Reading a computed interface: a three-helix minibinder against a DUF669 domain-containing protein

Target, a DUF669 domain-containing protein: MKNVNWGSVEESNFERVVPGGYICIISSVMDEEVKEYLKIEYDIAEGPLKDYYKNLYASKAFWGGSFIRSYKEAALGFFKSFLVALEKSNGNFRADAFNNEPQKLKRLLIGLVLGEEEYKANDGSIKKRLYVAEVRSVDSIRKGDYKVPELKKYQGNTKNETASSSGFHPIDESVEDEELPF
Starting binder, a 67-residue minibinder: QLSVRDLREKLYQFLESFEKKGISESQFYRFFREIDEANSVEELIRLYRRMVRELGLPFDEGIFRRQ

The predicted pose of the binder on its target:
């Protein structure tokens, strides 16, 4: 083994966004009108991970911080709660003045609770991704008034996912053919 | 056979039927995202099976029928 001056070698330090509560800023809003939702891109606005997604994008051309808010009928309550959280977080924004103008959301602060979930990647492997579990006011994040969800494990075993169902039980792991009734 | 587009819309409608049944915000948006991300009929069927399992509901083959 060659001589290495360990005192001159820097320890690799890679800070990553992990599950937790974050004070964020909305960087982009895209209105997917056909699907009736807003796609919202965000960045970390405060703390040691400030500008995390901006820096990641500069190096990898990939913006990893996003979530959606649906304005389909069934989701209007969740959408309203999002607007109220924005109002509580920004003195220059009112939920009742939103006027269905998505660009008004750009540059607003918001609290986000990030969780982690497993998913099946295209190659069949089980991988993890961050997701926005809850939207909160900035004040709620500062006070720690939130719970970080436990890792959501992937429940559909790959063996079960490859079979068609004829007599298949939804909760069983058996491999069976599935035939569409159409 | 239903198209990917048609089945995706049926799954959105199915998800919408649970607004008043106590589905959590995170569960709702997780399913919503998965419906949006699916790219095949097979993926959408597997997703429907998982949705009914997580929600404790029976599998209803009728959702896959044209009409």
């Amino acid at each position: 083994m060659k001589n290495v001056n360990w005192g001159s070698v820097e320890e690799s330090n890679f800070e990553r966004v992990v599950p937790g509560g974050y004070i964020c800023i909305i960087s982009s809003v895209m209105d997917e009108e056909v699907k009736e939702y807003l796609k919202i891109e965000y960045d970390i606005a405060e703390g040691p991970l400030k500008d995390y997604y901006k820096n990641l994008y500069a190096s990898k051309a990939f913006w990893g911080g996003s979530f959606i808010r649906s304005y389909k009928e069934a989701a209007l309550g969740f959408f309203k709660s999002f607007l109220v959280a924005l109002e509580k977080s920004n003195g220059n924004f009112r939920a009742d003045a939103f006027n269905n103008e998505p660009q008004k959301l750009k540059r607003l602060l918001i609290g986000l609770v990030l969780g982690e979930e497993e998913y099946k990647a295209n190659d069949g492997s089980i991988k993890k991704r961050l997701y926005v579990a809850e939207v909160r006011s900035v004040d709620s994040i500062r006070k720690g008034d939130y719970k970080v969800p436990e890792l959501k494990k992937y429940q559909g075993n790959t063996k079960n996912e490859t079979a068609s169902s004829s007599g298949f039980h939804p909760i069983d792991e058996s491999v069976e053919d599935e035939e569409l009734p159409f | 056979q239903l198209s990917v587009r048609d089945l995706r819309e049926k799954l959105y409608q199915f998800l919408e039927s649970f607004e008043k049944k106590g589905i959590s915000e995170s569960q709702f948006y997780r399913f919503f995202r998965e419906i949006d991300e699916a790219n095949s009929v097979e993926e959408l069927i597997r997703l429907y099976r998982r949705m009914v399992r997580e929600l404790g509901l029976p599998f209803d083959e009728g959702i896959f029928r044209r009409q």

The site on the target combines several kinds of surface. Strand residues Tyr37, Ile68, Arg69, Ser70, Glu117 and Arg129 through Val135 form much of it. Helix residues Ala74, Ala75 and Phe78 add a mostly nonpolar patch, and the loops contribute Lys35, Lys72, Lys152, Tyr154, Gln155 and Asn157. The binder is built from three helices. All structures here are models, and every verdict on binding is a prediction computed from those models, not a laboratory measurement. The starting binder has no reliably placed interface, so its contacts cannot be read at first. Each round changes one or more binder residues and is compared with the current lead.

The first round makes three replacements in the starting binder: Y29N and F32Y on helix 2, and R53E on helix 3. Together they are computed to be unfavorable, and the starting binder stays the current lead. Y29N exchanges an aromatic ring for a small amide, F32Y adds a hydroxyl to a ring, and R53E reverses a charge. Neither model places these side chains reliably against the target, so the contacts cannot say which change matters.

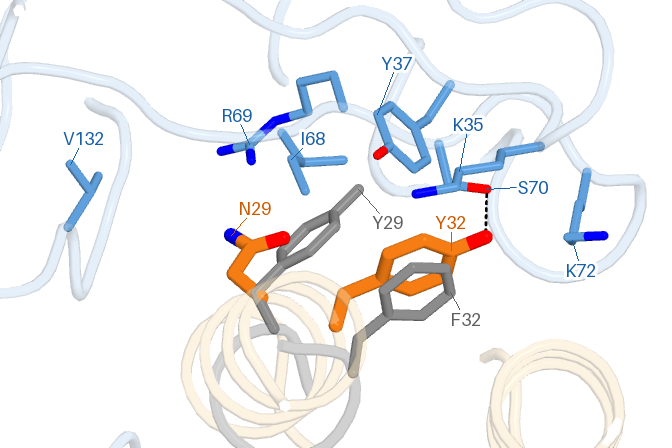
Close-up of F32Y and Y29N, with the old side chains in gray, the new ones in orange, and the target's Lys35, Tyr37, Ile68, Arg69, Ser70, Lys72 and Val132 in blue. Here and below, any dashes link polar atoms that lie close in one sampled model; the text goes by what most predictions agree on, which may be fewer bonds.

The next round keeps Phe32 and makes only Y29N and R53E. This pair is also predicted to be damaging, so the lead does not change. Restoring Phe32 is therefore not enough to rescue the other two replacements. The placement remains uncertain before and after, and the blame cannot be divided between positions 29 and 53.

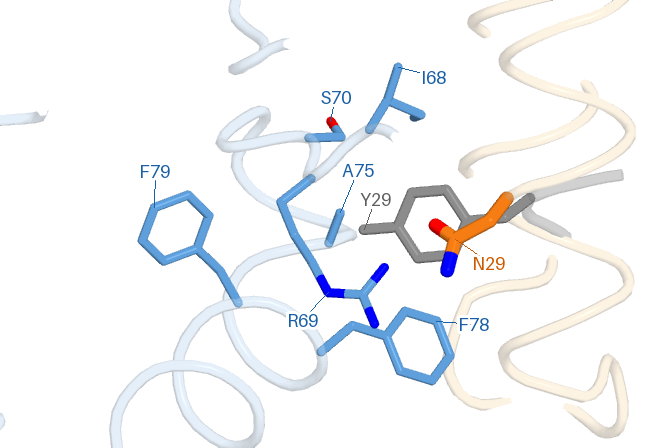
Close-up of Y29N, with the target's Ile68, Arg69, Ser70, Ala75, Phe78 and Phe79 drawn.

R33Q, in the middle of helix 2, is tried alone. It is computed to be unfavorable, and Arg33 is retained. Glutamine is still polar and can form hydrogen bonds, but it lacks arginine's positive charge. With no dependable contacts in either model, whether that charge is the reason stays open.

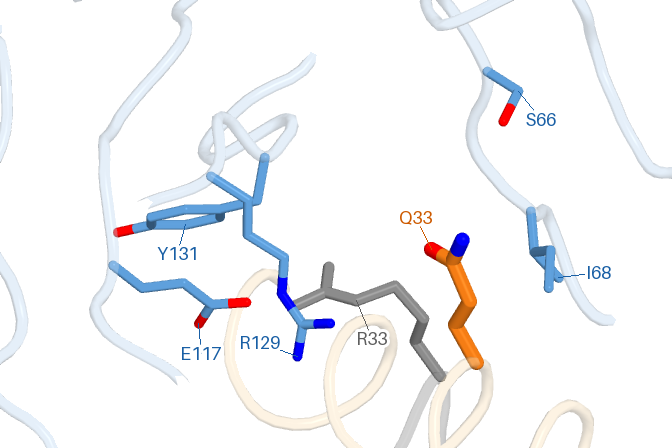
Close-up of R33Q, with the target's Ser66, Ile68, Glu117, Arg129 and Tyr131 drawn.

Position 29 returns with Y29D, which puts a small, negatively charged side chain where the tyrosine was. The prediction is again damaging, and the starting binder remains the lead. Aspartate loses the ring and brings a charge, but neither model gives a trustworthy contact that would show which of these counts.

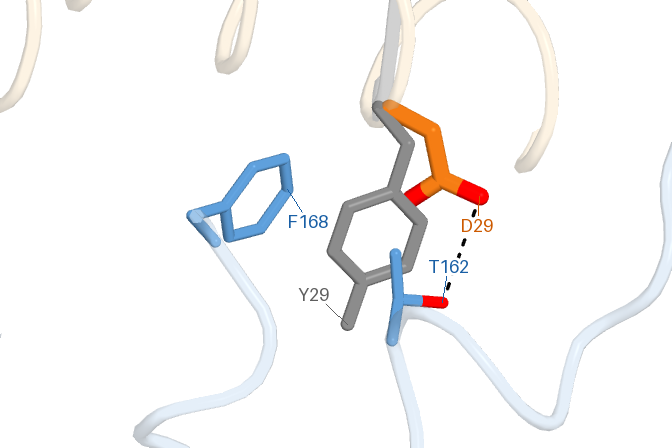
Close-up of Y29D, with the old binder laid onto the new pose and the target's Thr162 and Phe168 drawn.

One turn further along helix 2, E34N replaces a negative side chain with a neutral amide. This is predicted to be advantageous, and the E34N design becomes the current lead. Asn34 is now modelled in a hydrogen bond with the target's Arg129, whereas Glu34 had no dependable contact to compare. A glutamate could also pair with an arginine, so this bond alone does not explain why asparagine does better.

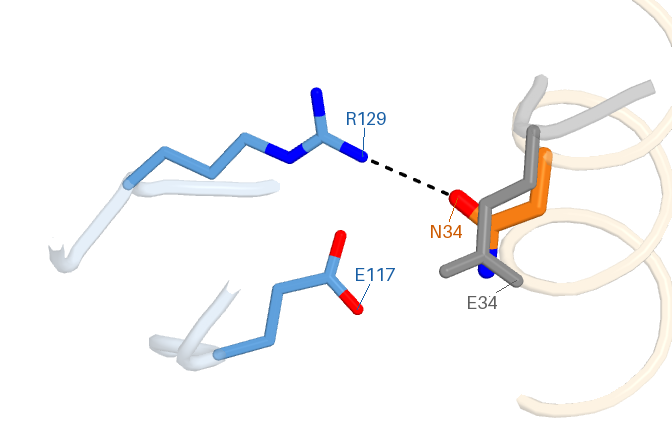
Close-up of E34N, with the target's Glu117 and Arg129 drawn.

Two replacements come next: R50M on helix 3 and F64L in the loop near the binder's end. The pair is computed to be favorable, and both are carried forward in the new lead. Locally, contact is lost: Arg50 had rested against Tyr154 and Phe64 against Pro181, while Met50 only grazes Lys153 and Leu64 has no lasting contact. The binder also shifts, however. Asn34 gains a hydrogen bond to Glu117, and the binder's Arg46 now lies against Tyr154. The gain may come from this resettling, but nothing separates the two replacements.

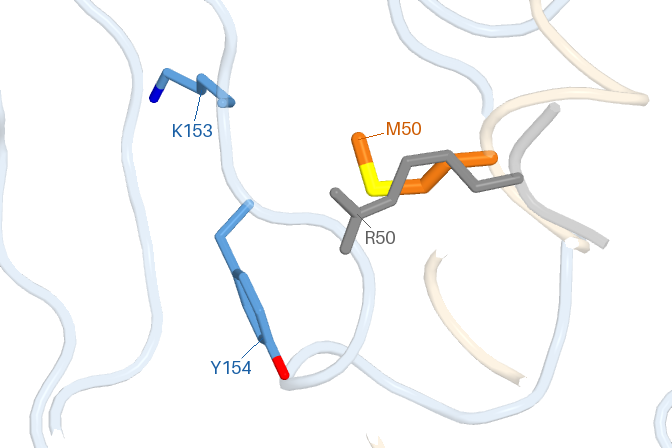
Close-up of R50M, with the target's Lys153 and Tyr154 drawn.

Near the end of helix 2, D36S swaps a charged side chain for a small hydroxyl. It is predicted to be damaging, so Asp36 stays. In the lead, Asp36 forms a salt bridge with the target's Lys35 and a hydrogen bond to Tyr37, and it also lies against Tyr37. Ser36 keeps none of this, and the binder shifts. The likely reason is that serine has no negative charge to offer the lysine.

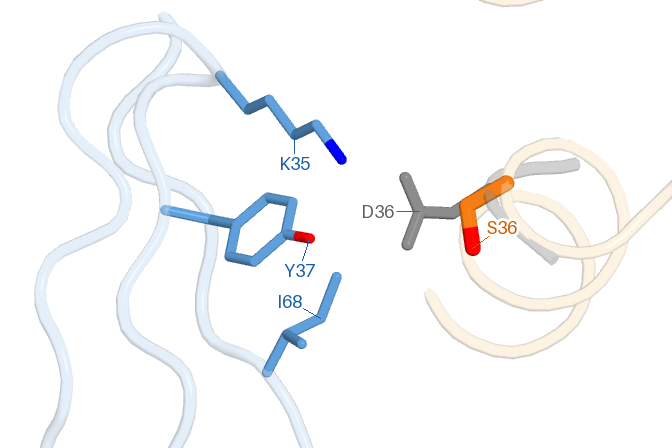
Close-up of D36S, with the target's Lys35, Tyr37 and Ile68 drawn.

On helix 1, Y12R trades an aromatic side chain for a long, positive one. It is predicted to be tolerated, with essentially no change, and the lead is kept. Neither Tyr12 nor Arg12 has a steady contact with the target, which fits the flat result. The pose does move: the binder's Glu43 gains a hydrogen bond to Tyr154, while Asp36 loses its own to Tyr37.

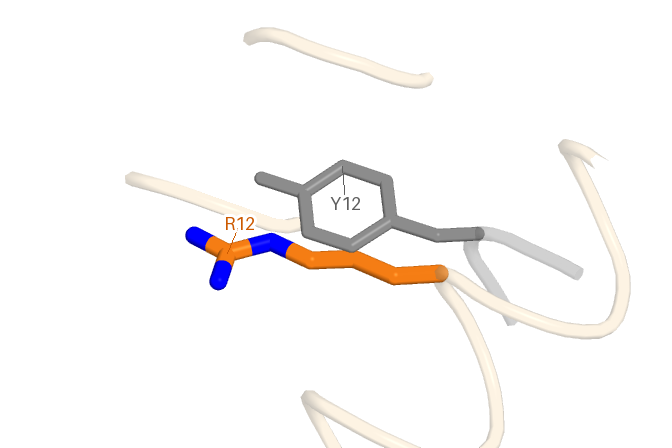
Close-up of Y12R, where no target residue is close enough to be drawn.

Arg33 is tested again, now in a lead whose contacts can be read, with R33Y. The replacement is computed to be strongly unfavorable, and the lead stands. Arg33 lies against the target's Arg129, despite their like charges, and its side chain hydrogen-bonds to the backbone of Leu130. With Tyr33 the model no longer gives a dependable interface at all. Losing the arginine's bond to Leu130 is a plausible contributor.

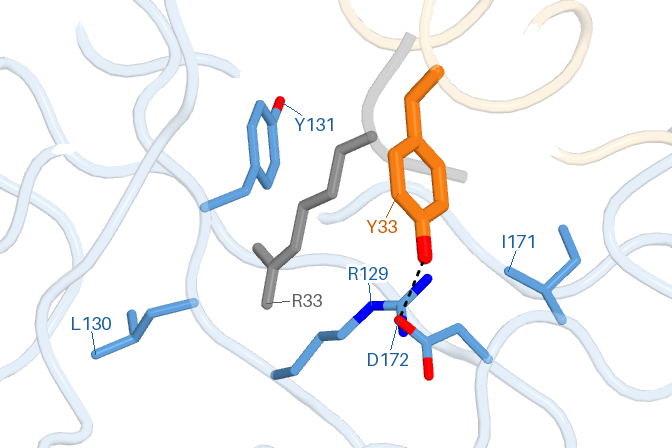
Close-up of R33Y, with the target's Arg129, Leu130, Tyr131, Ile171 and Asp172 drawn.

Three replacements are then made together: Y29W and E37Q on helix 2, and R46L on helix 3. The prediction for the set is damaging, and none is adopted. Trp29 still covers Arg69, Ser70 and Phe78, but it loses Tyr29's contact with Ile68 and its hydrogen bond to the backbone of Ser70. Gln37 gives up a salt bridge with Arg129, and Leu46 gives up both a hydrogen bond to Tyr154 and contact with its ring. In the shifted pose, the binder's Glu25 reaches Glu134 and Arg33 forms a salt bridge with Glu117. These gains apparently do not compensate, though the set cannot show which loss costs most.

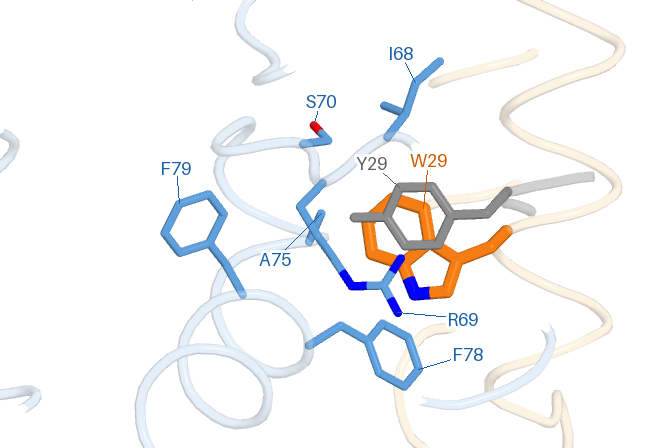
Close-up of Y29W, with the target's Ile68, Arg69, Ser70, Ala75, Phe78 and Phe79 drawn.

F59W enlarges an aromatic side chain in the loop after helix 3. It is predicted to be tolerated, neither helping nor hurting noticeably, and Phe59 is kept. Neither ring holds a steady contact with the target, so a small effect is unsurprising, even though the pose shifts.

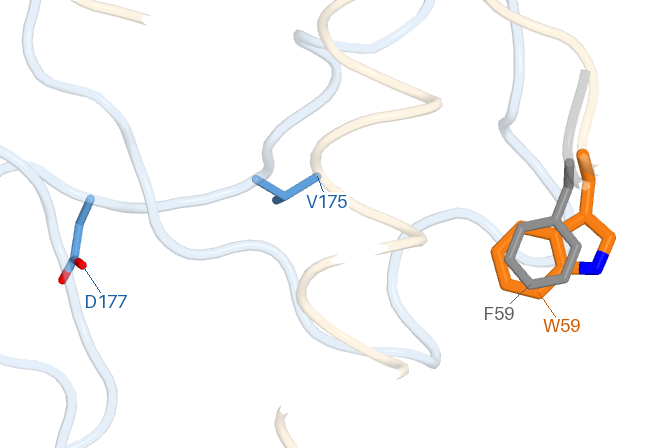
Close-up of F59W, with the target's Val175 and Asp177 drawn.

R33E reverses the charge at position 33. It is computed to be unfavorable, and Arg33 stays in the lead. The arginine's contacts with Arg129 and the Leu130 backbone disappear; Glu33 instead lies against Ile68 and hydrogen-bonds to its backbone. The binder moves, costing Glu25 its bond to the backbone of Val135 and Asn34 its bond to Glu117. One new hydrogen bond probably does not repay the loss of several.

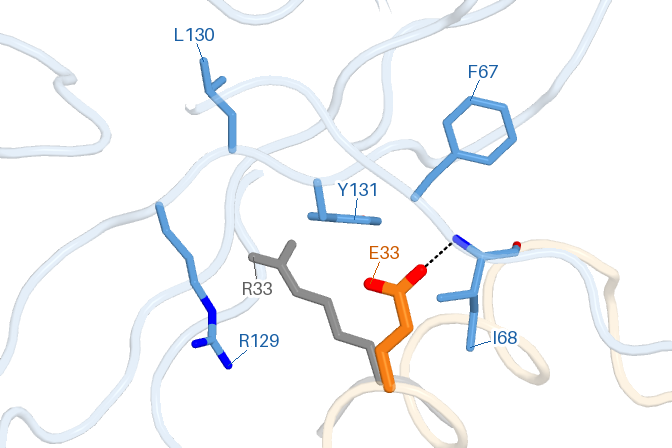
Close-up of R33E, with the target's Phe67, Ile68, Arg129, Leu130 and Tyr131 drawn.

The following round joins F28M on helix 2 with R46Y on helix 3. The combination is predicted to be damaging, and the lead is unchanged. Phe28 touches Ala75 and Phe78, while Met28 keeps only Phe78. Tyr46 looks better connected than Arg46, which bonded to and lay against Tyr154: it touches Tyr154, Gln155 and Gly156 and hydrogen-bonds to the backbone of Gln155. Elsewhere Glu25 gains contact with Glu134, and Arg33 loses contact with Arg129. These mixed changes do not clearly explain the result.

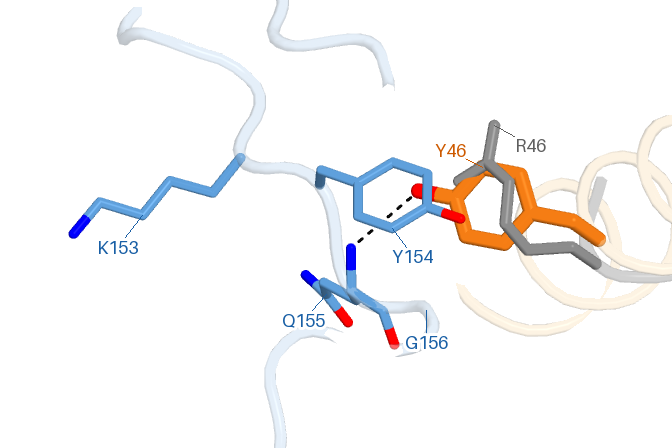
Close-up of R46Y, with the target's Lys153, Tyr154, Gln155 and Gly156 drawn.

R33A cuts the side chain at position 33 down to a methyl group. This is computed to be unfavorable, so the arginine is kept once more. Ala33 makes only slight contact with Ile68, and the binder shifts. Alanine's side chain cannot hydrogen-bond, so the link to the Leu130 backbone is gone, a loss that probably matters here.

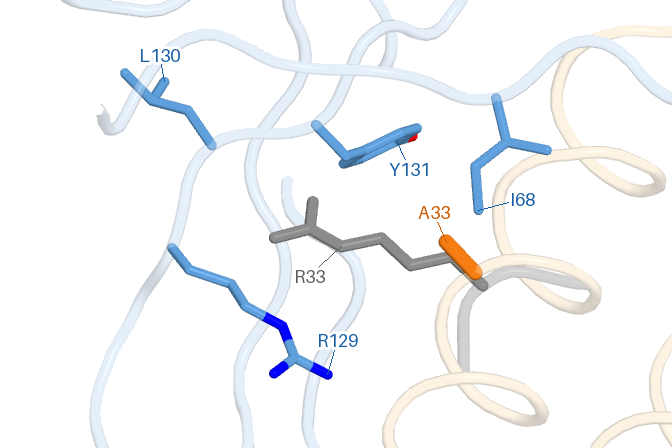
Close-up of R33A, with the target's Ile68, Arg129, Leu130 and Tyr131 drawn.

On helix 1, E16R turns a negative side chain into a positive one. It is predicted to be severely damaging, and Glu16 remains. In the lead, Glu16 forms a salt bridge with the target's Lys72 and lies against Ala74. With Arg16 the interface is no longer placed with any certainty. Repulsion between two positive charges, Arg16 and Lys72, is a likely reason.

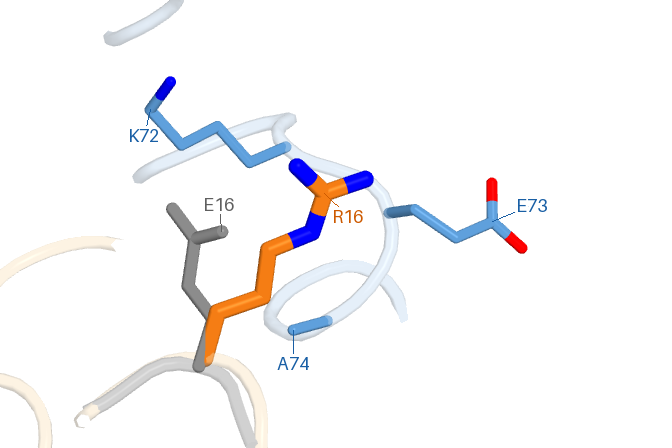
Close-up of E16R, with the variant laid onto the earlier design's pose and the target's Lys72, Glu73 and Ala74 drawn.

F32I replaces an aromatic ring on helix 2 with a smaller, branched nonpolar side chain. The replacement is computed to be strongly unfavorable, and the lead keeps Phe32. That ring lies against the target's Tyr37, Ile68 and Ser70, and with Ile32 the model loses a trustworthy interface. Isoleucine is also greasy, so the smaller size and missing ring are the likelier problem.

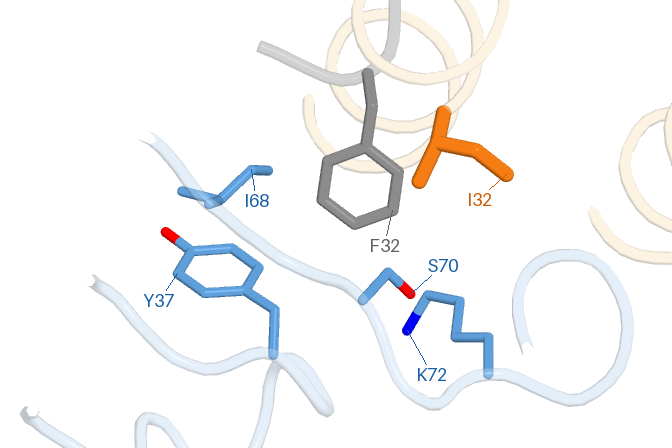
Close-up of F32I, with the target's Tyr37, Ile68, Ser70 and Lys72 drawn.

Three replacements follow together: S17A on helix 1, with Y29N and R33Y on helix 2. The set is predicted to be strongly damaging, and the lead is retained. Ser17 had no steady contact to lose. Tyr29 had touched Ile68, Arg69, Ser70 and Phe78 and bonded to the Ser70 backbone, and Arg33 had its usual contacts with Arg129 and Leu130. No dependable interface remains. R33Y alone gave a similarly poor result, so it may account for much of this one, but the set says little about Y29N.

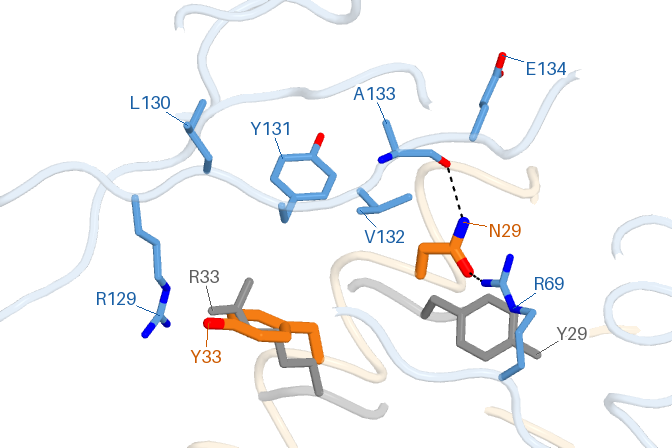
Close-up of Y29N and R33Y, with the target's Arg69, Arg129, Leu130, Tyr131, Val132, Ala133 and Glu134 drawn.

Another set combines E16Y and E19I on helix 1 with Y29N on helix 2. Together they are predicted to be highly advantageous, and all three enter the lead. Tyr16 gives up the salt bridge with Lys72 but touches Ser70, Lys72, Ala74 and Ala75 and hydrogen-bonds to Ser70. Glu19 touched only Ala74; Ile19 reaches Ala74, Ala75 and Phe78. Asn29 trades the tyrosine's broad contact for hydrogen bonds to Arg69 and the backbone of Ala133. As the pose shifts, Asp36 gains contact with Ile68 and Glu25 with Glu134, while Phe28 loses Ala75, Arg33 loses contact with Arg129, and Glu37 loses its salt bridge with Arg129. Better nonpolar cover over the alanines and Phe78 is a plausible reason, but no single replacement can take the credit.

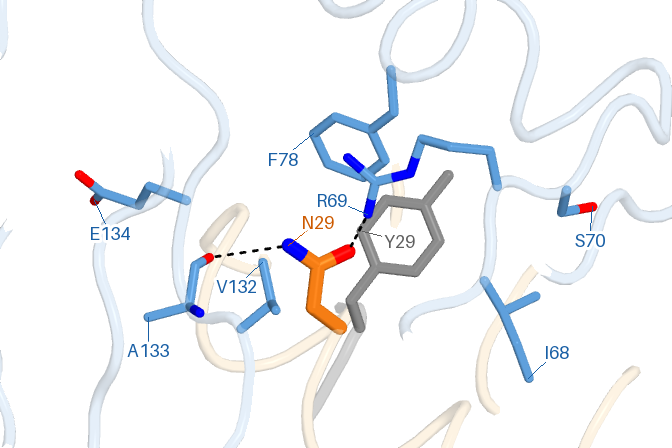
Close-up of Y29N, with the target's Ile68, Arg69, Ser70, Phe78, Val132, Ala133 and Glu134 drawn.

This last lead is the best design overall, and its predicted advantage over the starting binder is large.

Final binder: QLSVRDLREKLYQFLYSFIKKGISESQFNRFFRNIDEANSVEELIRLYRMMVRELGLPFDEGILRRQ

It carries E16Y, E19I, Y29N, E34N, R50M and F64L, and its modelled interface is now placed with confidence.

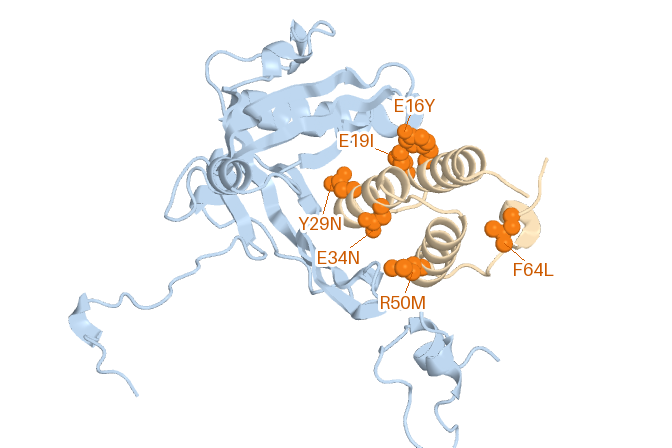
The whole final complex, with the target in pale blue, the binder in pale orange, and the side chains that differ from the start as orange spheres.

What does this target want from a binder? The predictions favor a nonpolar face on helix 1 against Ala74, Ala75 and Phe78. Ile19 and the ring of Tyr16 supply it, though they were tested only together and alongside Y29N. A positive charge at position 16, near Lys72, is best avoided.

Helix 2 carries most of the interface. Position 32 favors phenylalanine against Tyr37, Ile68 and Ser70; isoleucine fares much worse, and tyrosine was tried only within a losing set. Position 33 favors arginine, whose side chain still bonds to the backbone of Leu130 in the final model; glutamine, tyrosine, glutamate and alanine all do worse. Position 34 favors asparagine, whose amide can hydrogen-bond with both Glu117 and Arg129. Position 36 favors aspartate, which pairs with Lys35 and bonds to Tyr37.

Position 29 depends on its surroundings: asparagine belongs to the best design but also to three losing sets, so it is not a safe choice by itself. Other helix 2 contacts look useful but were never tested by replacement. Glu25 forms a salt bridge with Arg69, Arg30 forms one with Glu117, and the backbone of Ser26 bonds to that of Ala133.

On helix 3, Arg53 bonds to the backbone of Gln155 in the final model, and its reversal to glutamate appeared only in losing sets, so keeping it is prudent. Positions 12 and 59, which lack steady contact, tolerate the changes tried and offer little to gain. Overall, the predictions favor nonpolar cover over the helix patch, charges matched to their opposites at the strands and loops, and caution with any change that disturbs the middle of helix 2.